# Fitting a helical minibinder to ribosomal protein L22

The binder covers a mostly helical surface of 50S ribosomal protein L22 from Katanobacteria, where aromatic and aliphatic side chains lie among polar and charged ones, beside loops bearing arginine and lysine. All structures and binding outcomes described here come from computation, not experiment.

Target sequence: MNNEVVIKSKYMNAKVSMSKAIDIARFVRGMRVADALNFLHYNKRKASDIIFETLKSAIANASHNYKVESKDLFVQDVLLGPGHTRKWRRFAAKGRTNQLLRRTSNVTVILGVSSPKLEKKEATNE

Starting binder, 66 residues with two helices facing the target: HHSEEEIEEFKEEMMHMMPVMMDKMKEMLENGELNDDTMEMMLDMMASYYKSAMEKLEKMKEEAQQ

## Round 1: M45L

M45L, in the binder's second helix, ranks level with the starting design and is not kept. Methionine packs against target I24, F27 and F39, whereas leucine misses F27. Binder M25 picks up that ring and binder M42 reaches target D23, which may offset the loss.

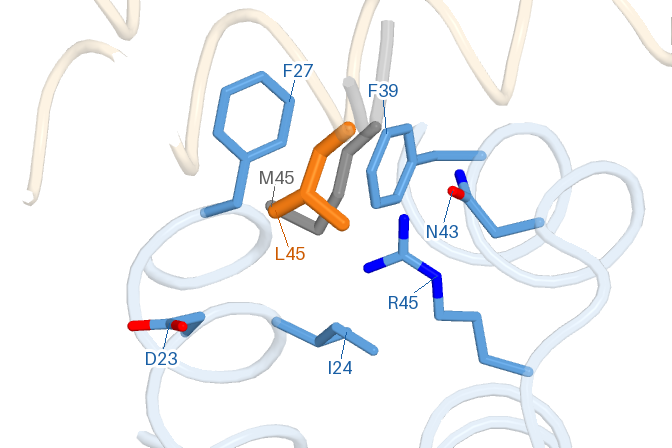
M45L near target I24, F27 and F39, with the old side chain gray, the new one orange and target residues blue. Dashes in these pictures mark polar contacts in a single prediction; only those that persist from model to model count as bonds in the text.

## Round 2: M17F and M45W

Together, M17F and M45W score far below the start. Binder M17, in the first helix, rests against target D35, N38 and F39, sharing F39 with binder M45. With both replaced, the binder cannot be placed reliably. The rings may be too bulky, though either change could be responsible.

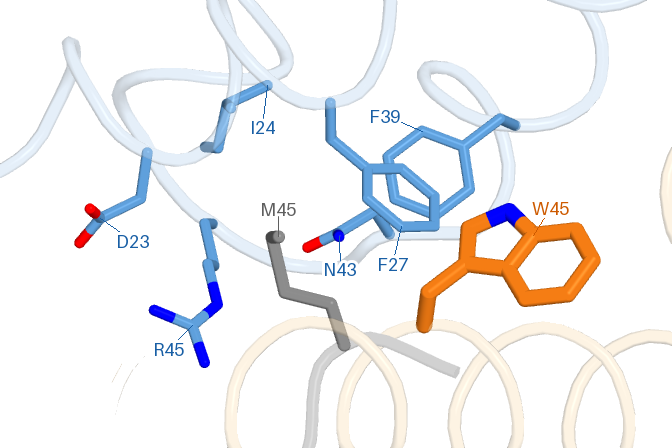
M45W laid onto the earlier design's pose, near target I24, F27 and F39.

## Round 3: E33D and S48D

E33D with S48D leaves the ranking essentially unchanged, and neither is retained. Binder loop residue 33 only grazes the target in either form. In the second helix, D48 forms a salt bridge to target R45 while binder D44 loses its own, apparently an even trade.

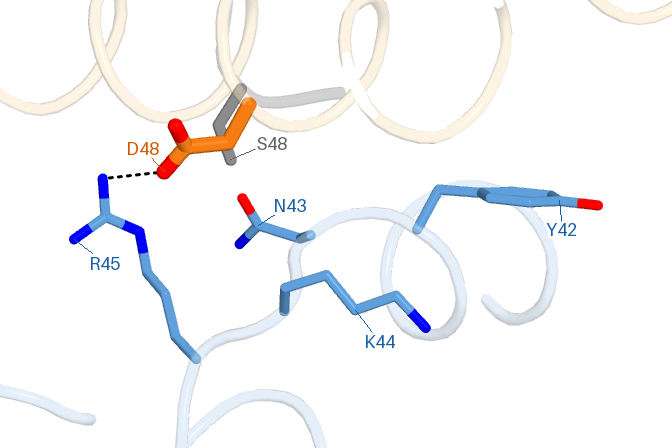
S48D beside target Y42, N43, K44 and R45.

## Round 4: F10N and M17Y

The calculation strongly disfavors the first-helix pair F10N and M17Y. Originally, binder F10 leans on target Y42, and binder M17 on target D35, N38 and F39; the variant has no dependable pose. Lost aromatic packing and crowding at position 17 are both plausible causes.

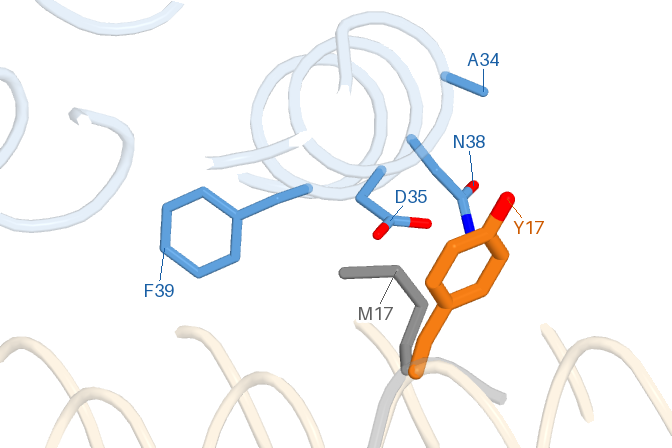
M17Y among target A34, D35, N38 and F39.

## Round 5: E55D

E55D makes no appreciable difference to predicted affinity and is set aside. The shorter acid gives up the second helix's salt bridge to target K44, suggesting that this pair contributes little, as is common where water competes for charges.

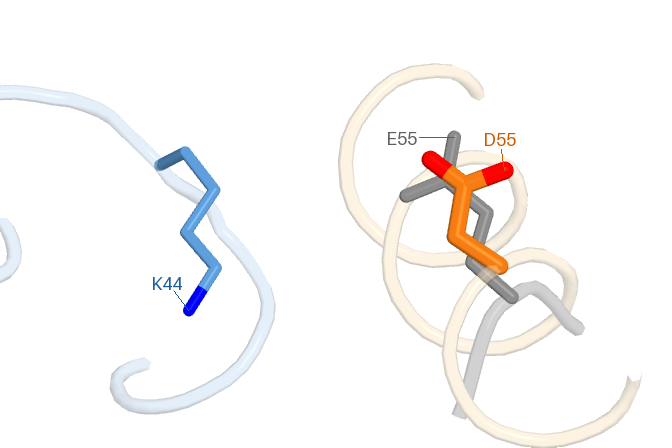
E55D with target K44.

## Round 6: Y49G

Y49G ranks far worse than the start. This second-helix tyrosine hydrogen-bonds to target N38 and nestles against N38, F39 and Y42. Glycine has no side chain to offer and tends to destabilize helices, either of which could explain why no convincing complex emerges.

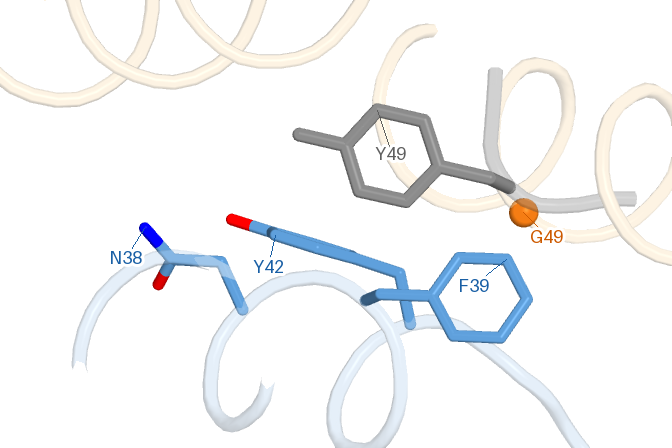
Y49G opposite target N38, F39 and Y42.

## Round 7: V20K

V20K is expected to reduce affinity relative to the start. Valine, in the first helix, touches target M31 and D35. Lysine adds a salt bridge to D35 but leaves M31, and binder H16 loses its hydrogen bond to D35. The new charge pair seems not to repay those losses.

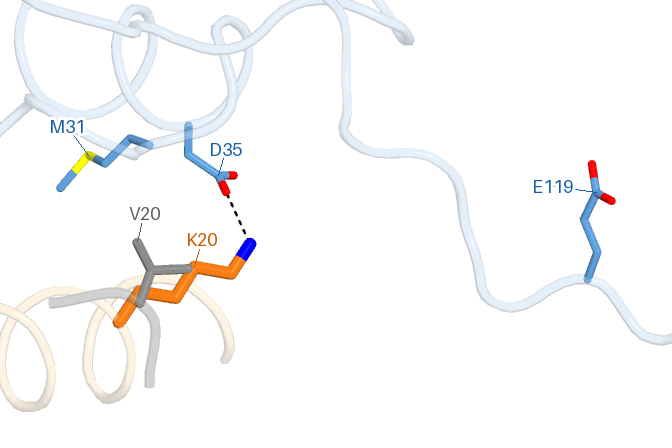
V20K near target M31 and D35.

## Round 8: Y49F

Y49F scores below the start. Phenylalanine preserves the packing against target N38, F39 and Y42 but lacks the hydroxyl that bonds to N38. That bond probably matters, since the design slips despite added packing by binder M28 and M41.

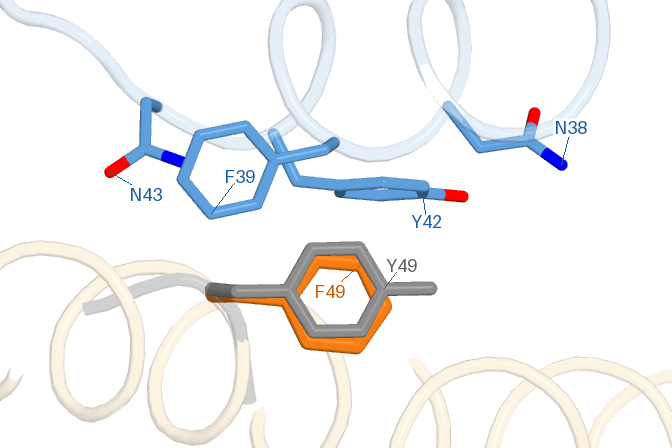
Y49F beside target N38, F39 and Y42.

## Round 9: D23E and Y49Q

Combining D23E and Y49Q is heavily disfavored by the calculation. Binder residue 23, in the first helix, makes no lasting target contact before or after. Binder Q49 still hydrogen-bonds to target N38 but packs only against Y42. Binder F10 also loses Y42, and binder K24 its bond to the target R26 backbone. Position 49 is the likelier cause, suggesting that a hydrogen bond cannot stand in for the ring.

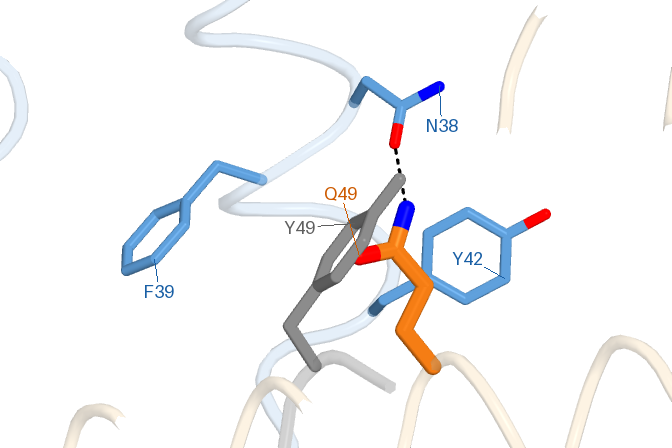
Y49Q with target N38, F39 and Y42.

## Round 10: E13Q and T38R

With E13Q and T38R, the binder scores above the start and becomes the best design so far. Both original residues merely brush the target. Now Q13, in the first helix, packs against target N38, while R38, in the second, forms a salt bridge to target D23, although it also approaches the like charge of target R26. Either new contact could account for the gain, and both changes carry forward.

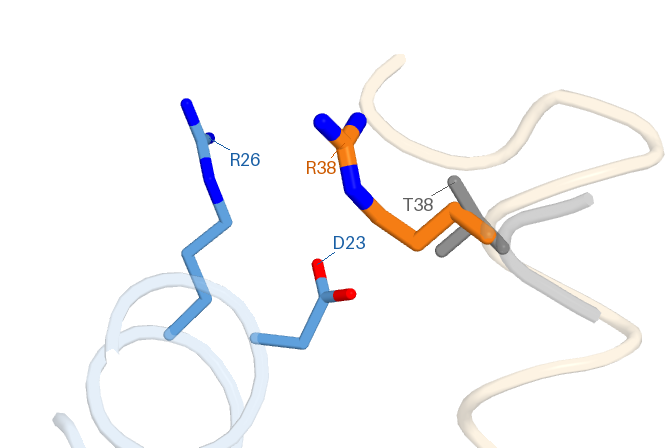
T38R near target D23 and R26.

## Round 11: K24Q

K24Q is expected to enhance affinity further and joins the best design so far. The first-helix lysine lies against target F27 and hydrogen-bonds to the backbone of R26 and R29, but holds its positive charge near R29. Glutamine bonds to the backbone of F27 and R29 and packs against F27 and M31. Keeping backbone bonds without the repulsion probably helps. Binder M28 also gains contact with target R26, whose charge is no longer close to that of binder R38.

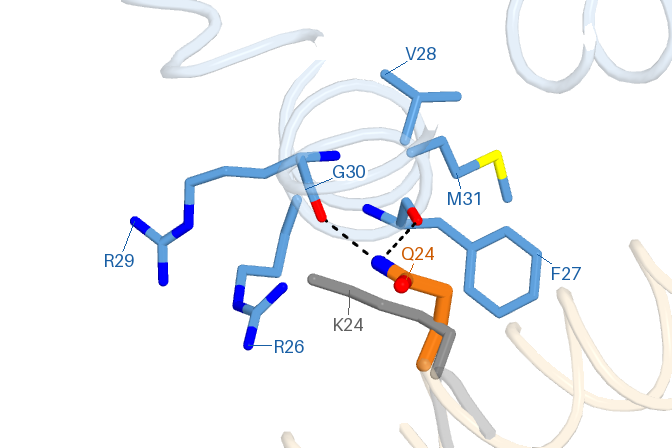
K24Q alongside target R26, F27, R29 and M31.

## Round 12: E33D

On its own, E33D ranks worse than the best design so far. Binder loop residue E33 now forms a salt bridge to target R26, and aspartate retains it, but the charge of binder R38 again comes near R26. That repulsion may explain the contrast with round 3, where the binder lacks R38 and also carries S48D.

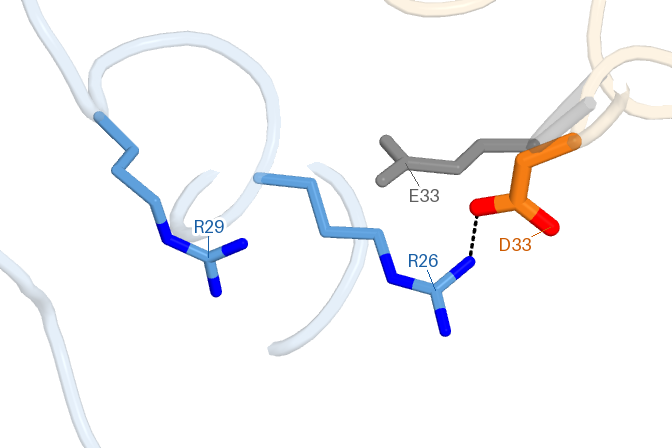
E33D beside target R26 and R29.

## Round 13: E8M

The calculation is indifferent to E8M, which is not adopted. Neither side chain at this first-helix position engages the target consistently, so there is little at the interface to gain or lose.

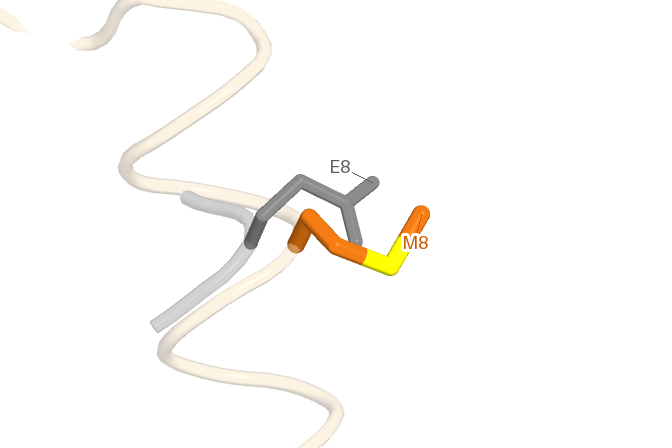
E8M, with no target residue near enough to draw.

## Round 14: M45N

M45N scores below the best design so far. Methionine here spans target D23, I24, F27 and F39, while asparagine reaches only F39. Binder M17 gains packing against target N38, and binder S48 a hydrogen bond to target N43, without making up the difference. Since leucine is tolerated, this patch appears to need nonpolar bulk more than methionine specifically.

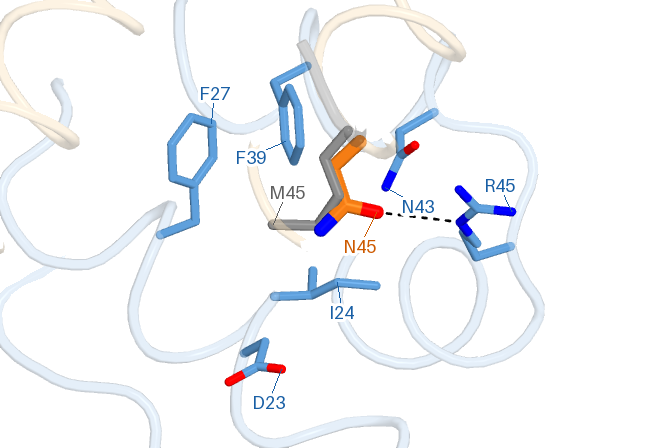
M45N among target D23, I24, F27 and F39.

## Round 15: Q24F and S52A

Q24F paired with S52A ranks far worse than the best design so far. Binder Q24 bonds to the backbone of target F27 and R29; binder S52, in the second helix, bonds to that of target Y42 and touches Y42 and K44. Neither new side chain can hydrogen-bond, which may be why the variant finds no reliable pose, but this round cannot separate their effects.

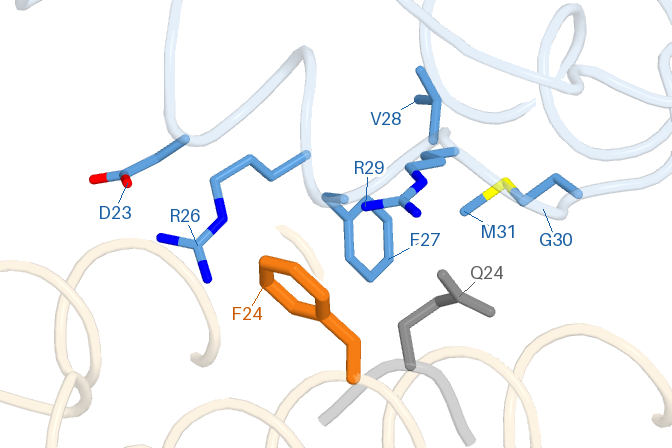
Q24F near target R26, F27, R29 and M31.

## Round 16: Q24F

Q24F alone is expected to reduce affinity sharply. Phenylalanine lies against target R26 and F27 but forfeits the backbone bonds and the contact with M31. Along the same helix, binder H16 and M17 lose target D35, while binder Q13 gains bonds to target A34 and N38 and binder M17 meets target F27, suggesting a shifted helix. Q24F thus suffices for a large loss, and the effect of S52A remains unknown.

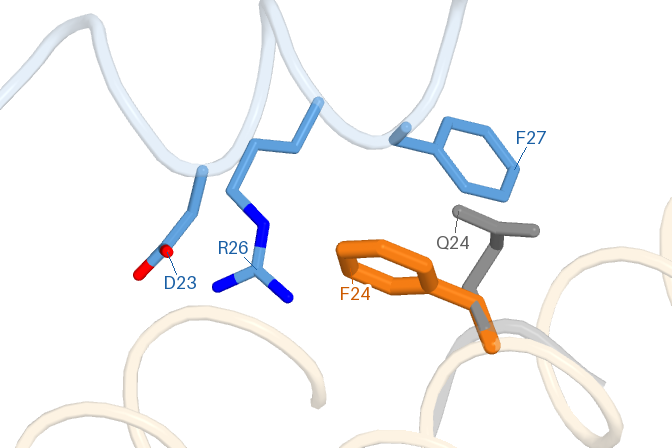
Q24F with the old binder laid onto the new pose, beside target D23, R26 and F27.

## The final design: E13Q, K24Q and T38R

The best design overall carries E13Q, K24Q and T38R. It ranks far better than the start, and its interface is predicted with confidence.

Final sequence: HHSEEEIEEFKEQMMHMMPVMMDQMKEMLENGELNDDRMEMMLDMMASYYKSAMEKLEKMKEEAQQ

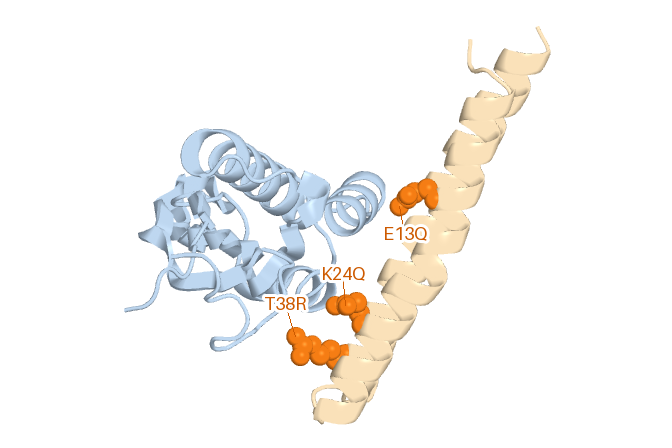
The whole final complex, with the target pale blue, the binder pale orange and side chains that differ from the start as orange spheres.

## What this target wants from a binder

The predictions favor nonpolar cover over target I24, F27, M31 and F39, supplied by binder V20 and methionines including M17, M21 and M45. Position 45 accepts leucine but fares worse with asparagine. Position 49 does best with tyrosine, whose ring meets target F39 and Y42 while its hydroxyl bonds to N38.

Around this core, the calculation prefers neutral glutamine at binder position 24, bonding to the target backbone near R29. It favors binder Q13 and R38 together, facing target N38 and D23, and in their company the longer acid at position 33, opposite target R26.

The predictions argue against phenylalanine at binder position 24, lysine at 20, and removing the ring or hydroxyl at 49. Aromatics at 17 and 45 and asparagine at 10 are suspect, though tested only in paired changes. Moving the salt bridge to target R45, or dropping the one to K44, makes little computed difference.